Client: The target is a plasmid-related protein: MIEDKFMEIEDFDESSSERIVIAKLDVEKVFHYTGIQFFNEDVYLTPGLVKHIKRRHDGIWEIYKTEISNSILNPDYIGVNPKHDNSIEIYKRLDNVILIAITSKEDAGVIISSIYELDNAEHKITKRLNSGRIQEFD

The starting minibinder is: QEEEEEAEERRARRREYISAFLDAQLRGIELSLATLAEYRDIFREDPDDDDGDFEKALLSLFEDLIEELEEEQ

Backbone model:
Amino acid sequence: MIEDKFMEIEDFDESSSERIVIAKLDVEKVFHYTGIQFFNEDVYLTPGLVKHIKRRHDGIWEIYKTEISNSILNPDYIGVNPKHDNSIEIYKRLDNVILIAITSKEDAGVIISSIYELDNAEHKITKRLNSGRIQEFD
Amino acid sequence: QEEEEEAEERRARRREYISAFLDAQLRGIELSLATLAEYRDIFREDPDDDDGDFEKALLSLFEDLIEELEEEQ
């Protein structure tokens, strides 16, 4: 029996040094859209990344805090991250467009490698849709 | 030809460093200042890459991790 602690982001202890499972990845849909096979659905968020987002993007963290799990499960666009192996990009339209980069590390798990607001989002989305780098999800 | 080979080598080093970094993060292993500085340096040289947003985000993360370690010293 797999015992996952899946908790709402509002319960996340921001001072904790422990990673948490923030989302359950729909691995079948990810394969369908990206051709990348993930073997673990548990997506980890590490405390170092949380601290980084808060330090650099304090207002953004408050917005993302409640939306990270939903953005991973129901993104607006999905694609392959061209900069790293076994990696995908999740795009979600909130107040701004956020990009969540997720990487599969076969023996260690699935990790959010970065979360950030996408600068020049509409231009980049149009370009990336036209090139086939990303596609509409669902 | 030589410029394209240098770019490919840089991309390969970046992939190697990202892989090692994410392994460490997942396992809770803290990287040394020397290692983080090496990661920071390889990611600094990409000002004109239209698709460089992921690398810019990683650079910012490496810089914050370095600063945090320096504050602990």

Consultant: The structures and binding changes discussed here are all computed, not measured.

Client: With the starting binder as our template, does the Leu22Phe, Asp51Ser variant hold the target more tightly?

Consultant: Seemingly not; its predicted grip loosens greatly. In the template, Leu22 on helix 1 nestles against the target's Thr103, Lys105, Ile111 and Ser113, while loop residue Asp51 pairs with target Arg133. The variant cannot be placed reliably, so crowding by the ring and loss of the charge are only possible causes.

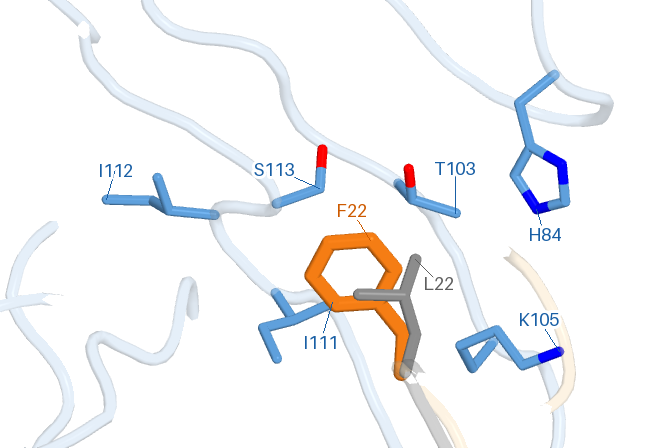
Leu22Phe overlaid on the template's pose, with the old side chain gray, the new one orange and target residues, including Thr103 and Ile111, blue. Dashes in these pictures mark polar contacts in a single prediction; the text goes by what most predictions agree on, which may be fewer bonds.

Client: Do Leu26Pro and Glu63Phe together weaken or strengthen binding?

Consultant: They weaken predicted binding severely, leaving no dependable pose. The binder's Leu26 lies against target Tyr44, Lys105, Ala108, Gly109 and Ile111, and its backbone hydrogen-bonds to Arg19. Glu63, on helix 3, only grazes target Arg56. Proline may distort helix 1, though neither mutation is tested alone.

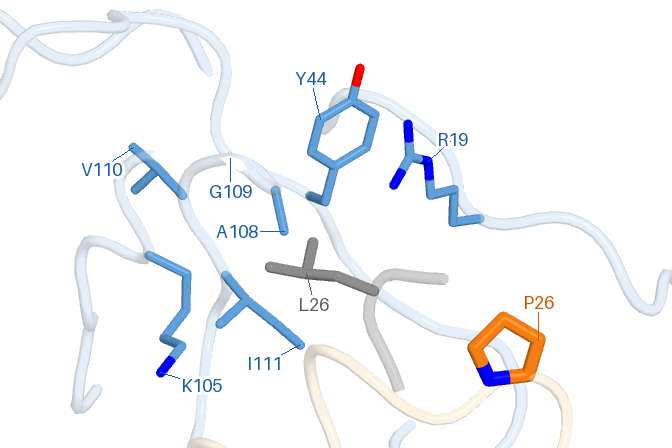
Leu26Pro overlaid on the template's pose, near target Arg19, Tyr44 and Ile111.

Client: Is the effect of Glu63Leu plus Asp64Tyr on affinity positive, negative or null?

Consultant: Strongly negative, as modelled. Asp64 on helix 3 hydrogen-bonds to the target's His52, leans on Arg55 and forms a salt bridge with Arg56. Removing two acids beside this basic patch plausibly costs attraction, but the variant's own contacts are uncertain.

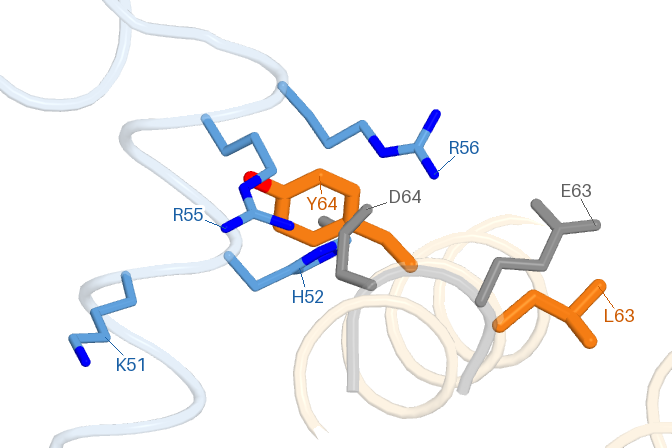
Glu63Leu and Asp64Tyr overlaid on the template's pose, beside target His52, Arg55 and Arg56.

Client: If Leu26Ala were made, would binding suffer?

Consultant: Yes, it is expected to. Alanine keeps the backbone bond to target Arg19 and still meets Lys105 and Ile111, but no longer reaches Tyr44, Ala108 or Gly109. Contacts also shift elsewhere, with binder Glu55 letting go of target Lys83. Leucine's bulk seems useful for covering this largely nonpolar patch.

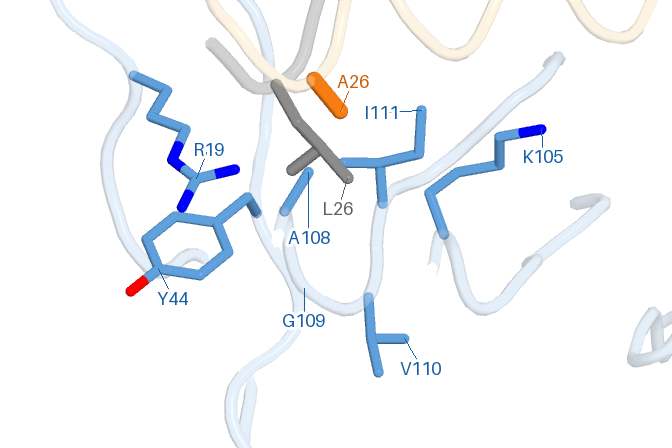
Leu26Ala with target Tyr44, Lys105, Ala108 and Ile111.

Client: Is Asp51Glu with Glu55Thr bad news for binding?

Consultant: Yes, predicted binding falls sharply. The longer Glu51 keeps the salt bridge to target Arg133 and adds Lys127 and Arg128. However, Thr55 on helix 3 hardly reaches target Lys83, which Glu55 both leaned on and paired with. That loss may outweigh the new bridges, though Glu51 could carry its own cost.

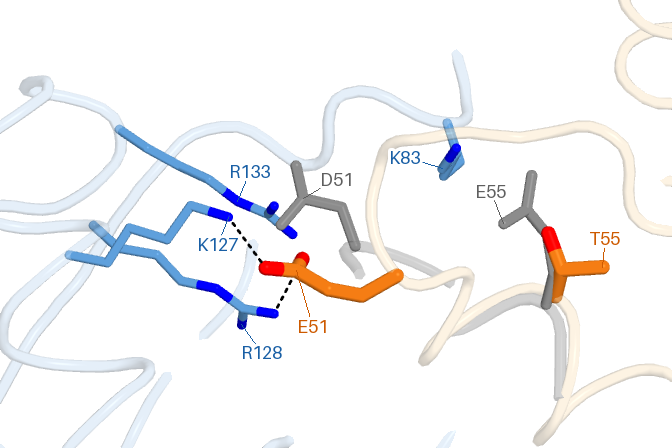
Asp51Glu and Glu55Thr with target Lys83, Lys127, Arg128 and Arg133.

Client: Does the Gln25Tyr variant hold on more tightly?

Consultant: Seemingly not; its modelled grip is far looser. Gln25 on helix 1 only brushes target Thr46 and Ile111, and the variant has no trustworthy placement. These contacts don't explain so large a drop.

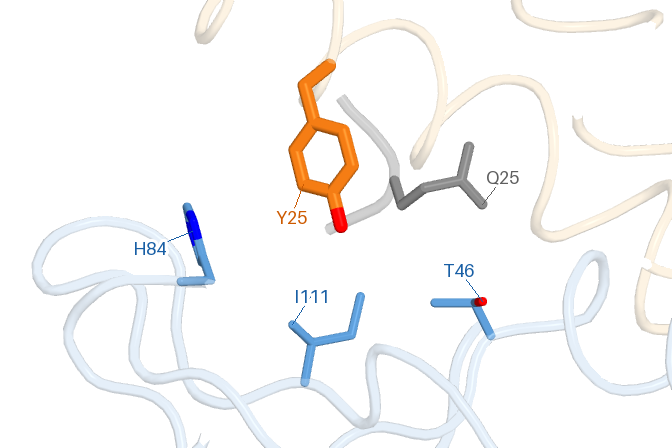
Gln25Tyr overlaid on the template's pose, near target Thr46, His84 and Ile111.

Client: Does Ile18Val weaken or strengthen binding?

Consultant: Neither; predicted binding is about steady. Valine rests against target His84 from helix 1 as isoleucine does, so the extra carbon appears dispensable. The template keeps Ile18.

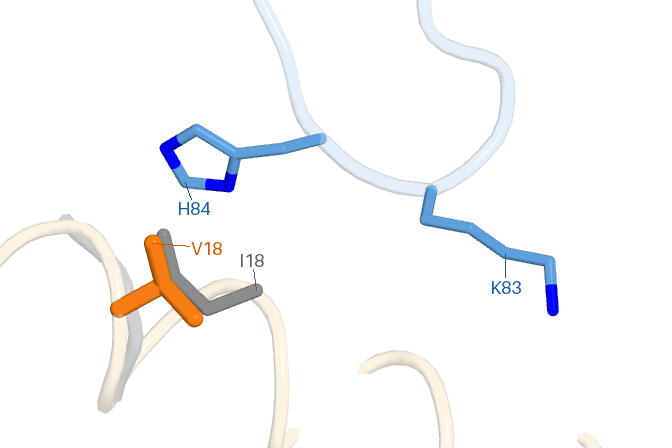
Ile18Val beside target Lys83 and His84.

Client: Is the effect of Phe54Tyr positive, negative or null?

Consultant: Roughly null in the prediction, so it isn't adopted. Either ring, on helix 3, sits among the target's Lys83, Ala101, Ser113 and Ser114. Tyrosine gains a hydrogen bond to Ser113 while the backbone bond to target Tyr116 disappears, possibly an even trade.

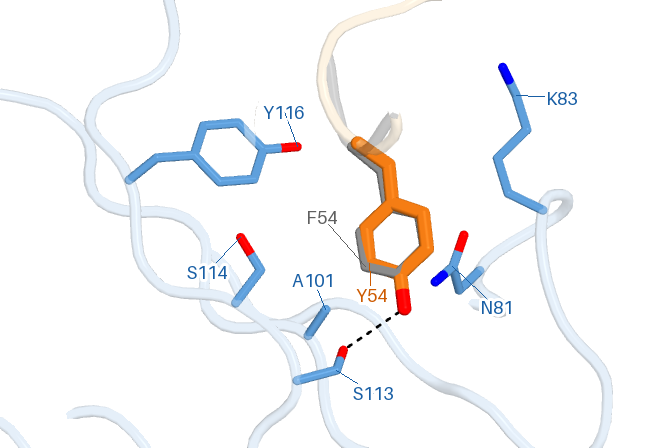
Phe54Tyr among target Lys83, Ala101, Ser113 and Tyr116.

Client: If Leu26Met and Asp53Thr were made, would binding suffer?

Consultant: Yes, heavily, by the prediction. Methionine preserves much of leucine's footprint. Asp53 on helix 3 hydrogen-bonds to the target's Tyr116, touches Leu118 and forms salt bridges with Lys124 and Arg128, whereas threonine merely rests against Tyr116. Losing that network is the likelier cause, although the pair doesn't isolate it.

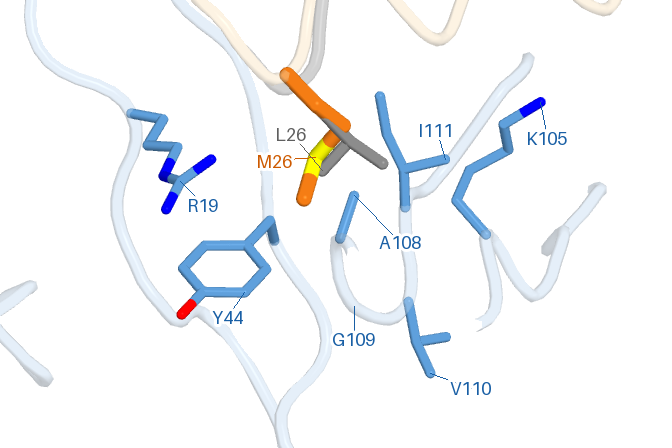
Leu26Met with target Arg19, Tyr44, Ala108 and Ile111.

Client: Is Arg15Lys bad news for binding?

Consultant: No, the prediction is about neutral. Lysine retains the salt bridge from helix 1 to target Asp85 but drops the hydrogen bond to the backbone of target Pro82, suggesting that bond matters little. Arg15 stays in the template.

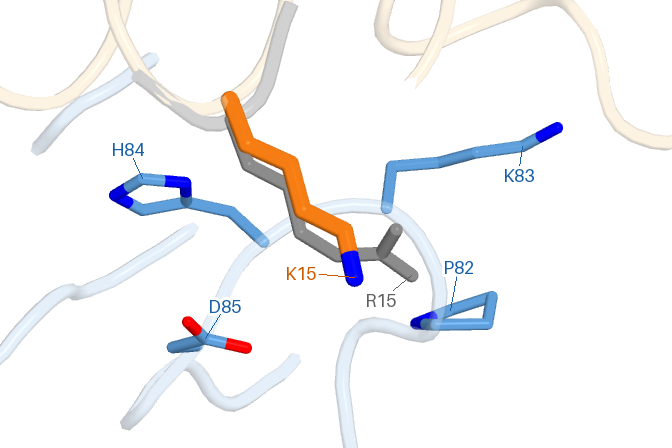
Arg15Lys near target Pro82 and Asp85.

Client: Does the Asp23Pro variant grip the target more tightly?

Consultant: Apparently not; its computed hold is much weaker, with no reliable pose. The mutation removes the acid that pairs with target Lys105. Proline also lacks the backbone hydrogen that helices rely on, so it may disrupt helix 1.

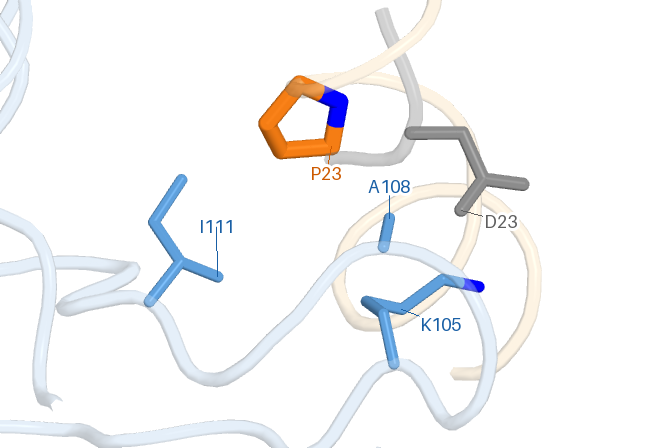
Asp23Pro overlaid on the template's pose, near target Lys105, Ala108 and Ile111.

Client: Does Leu26His weaken or strengthen binding?

Consultant: It greatly weakens predicted binding, and the new contacts can't be trusted. A polar ring probably suits the patch around target Tyr44 and Ile111 poorly. Even small, nonpolar alanine costs less here.

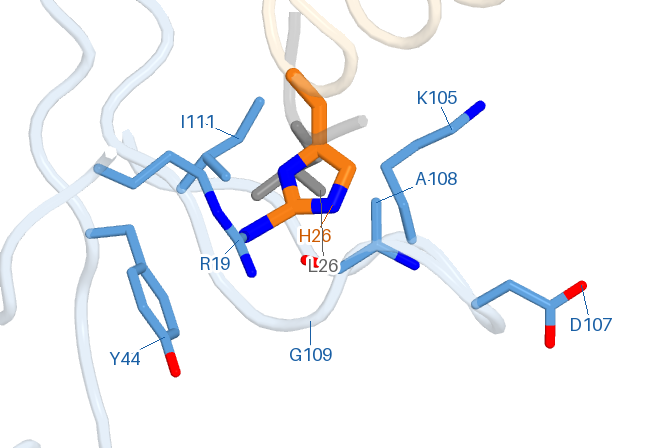
Leu26His with target Arg19, Tyr44 and Ile111.

Client: Is the effect of Asp51Glu plus Glu67Asp positive, negative or null?

Consultant: Very negative for predicted affinity. In the template, Asp51 pairs with target Arg133, and Glu67 on helix 3 with target Arg55. Both charges survive, so side-chain length may matter, but there is no credible pose to inspect. Both variants containing Asp51Glu fare badly, yet neither isolates it.

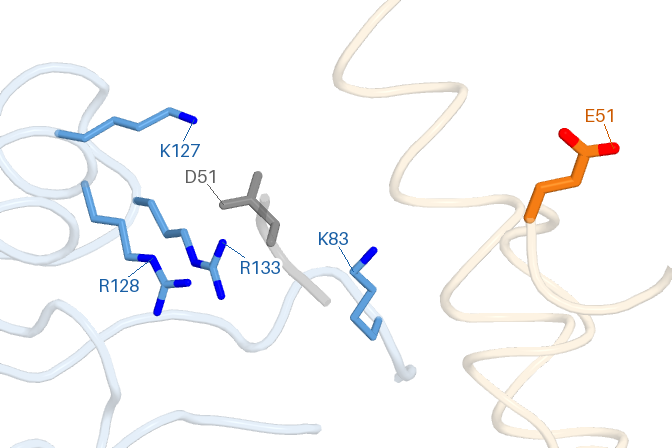
Asp51Glu overlaid on the template's pose, near target Lys127, Arg128 and Arg133.

Client: If Leu22Met were made, would binding suffer?

Consultant: Yes, modelled binding declines. Methionine still meets the target's Lys105, Ile111 and Ser113 but loses Thr103. Branched leucine probably fills this spot better than a slimmer, more flexible chain.

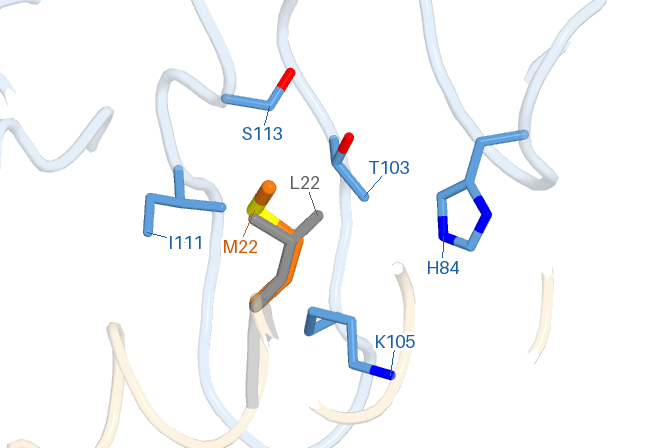
Leu22Met with target Thr103, Lys105, Ile111 and Ser113.

Client: Is Arg15Tyr with Asp64Asn bad news?

Consultant: Yes, expected binding suffers badly, and the variant's placement is unresolved. Each mutation removes a charge used in a salt bridge: Arg15's with target Asp85, and Asp64's with target Arg56. Either loss, or both, could be responsible.

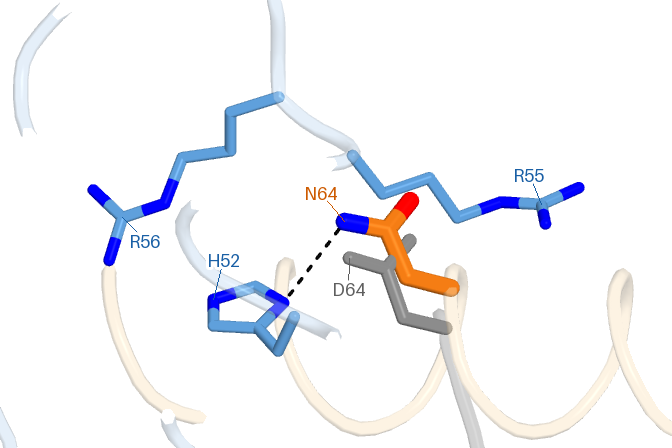
Asp64Asn beside target His52, Arg55 and Arg56.

Client: Does the Leu61Ser variant hold on more tightly?

Consultant: Seemingly not; its predicted grip loosens sharply. Leu61 on helix 3 presses against target His52, which serine scarcely reaches. Some contacts form elsewhere, but binder Ser19 and Leu26 lose their hydrogen bonds to target Lys105 and Arg19, respectively. The short side chain may let the binder settle differently.

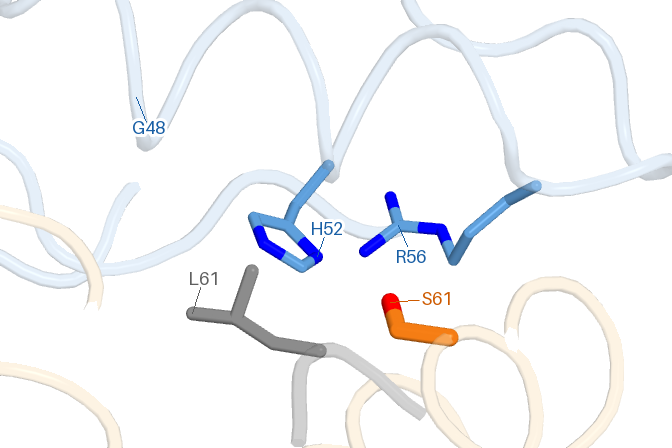
Leu61Ser near target Gly48, His52 and Arg56.

Client: Does Ile18Thr weaken or strengthen binding?

Consultant: Neither; computed binding stays similar, and the template is unchanged. Threonine maintains the contact with target His84. Like isoleucine and valine, it branches next to the backbone, and that shape may be enough.

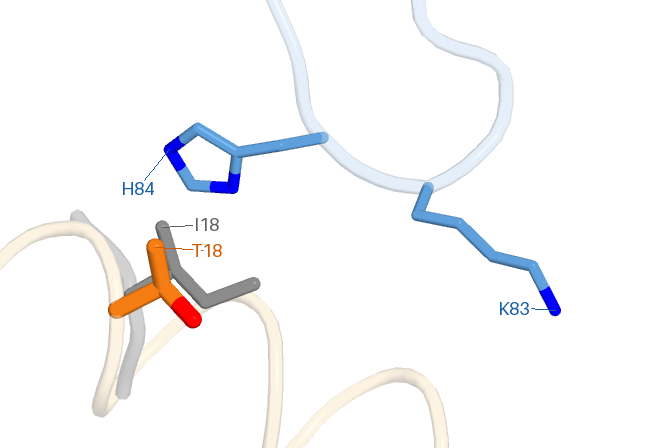
Ile18Thr beside target Lys83 and His84.

Client: Is the effect of Leu61Gln positive, negative or null?

Consultant: Positive for predicted affinity, and this variant becomes the template. Glutamine keeps leucine's contact with target His52 and adds a hydrogen bond to the backbone of target Ser113. It seems to supply the reach that serine lacks, with an amide tip able to engage the target's strand.

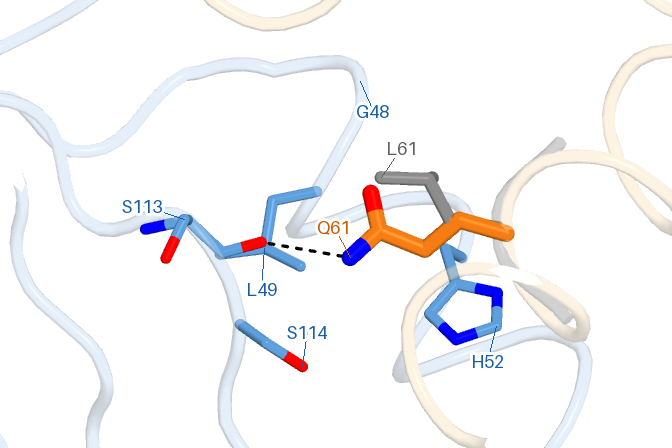
Leu61Gln with target His52, Ser113 and Ser114.

Client: If Ile18Thr and Phe54Tyr were added to that template, would binding suffer?

Consultant: No, it is predicted to improve, and both are kept. Thr18 stays against target His84. Tyr54 retains the ring's contacts, hydrogen-bonds to target Ser113 and regains a backbone bond to target Tyr116 that this template lacks. Binder Arg15, Asp50 and Asp51 also gain contacts with target His84, His123 and Lys83, respectively. Each mutation alone is about neutral in the starting design, so the gain may depend on their pairing or on Gln61.

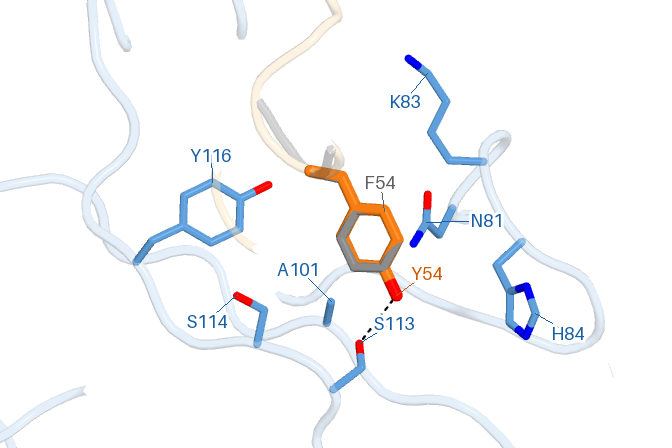
Phe54Tyr among target Lys83, Ala101, Ser113 and Tyr116.

Client: Which design comes out best overall?

Consultant: The predictions favor the one carrying Ile18Thr, Phe54Tyr and Leu61Gln: QEEEEEAEERRARRREYTSAFLDAQLRGIELSLATLAEYRDIFREDPDDDDGDYEKALLSQFEDLIEELEEEQ

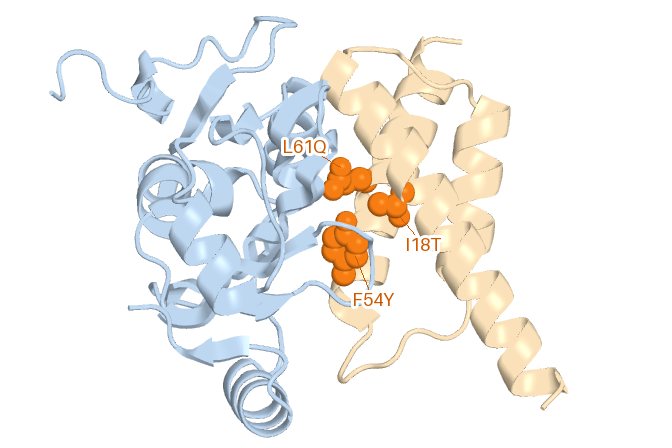
The whole final complex, with the target pale blue, the binder pale orange and side chains that differ from the start as orange spheres.

Client: So what does this target want from a binder?

Consultant: On helix 1, the predictions favor leucines at 22 and 26, covering the target's surface around Ile111. On helix 3, they favor an aromatic ring at 54 and a side chain at 61 long enough to reach target His52. The best combination has Tyr54 and Gln61, both hydrogen-bonding to target Ser113, alongside Thr18. Position 18 also tolerates isoleucine or valine, and 15 takes arginine or lysine.

Around these, the favored design sets acids at 23, 50, 51, 53, 55, 64, 67 and 68 against the target's lysines and arginines, though their individual worth is inferred from contacts and mostly paired mutations. The predictions argue against proline in helix 1, tyrosine at 25, methionine at 22, alanine or histidine at 26, serine at 61, and combinations that remove or resize the salt-bridging acids.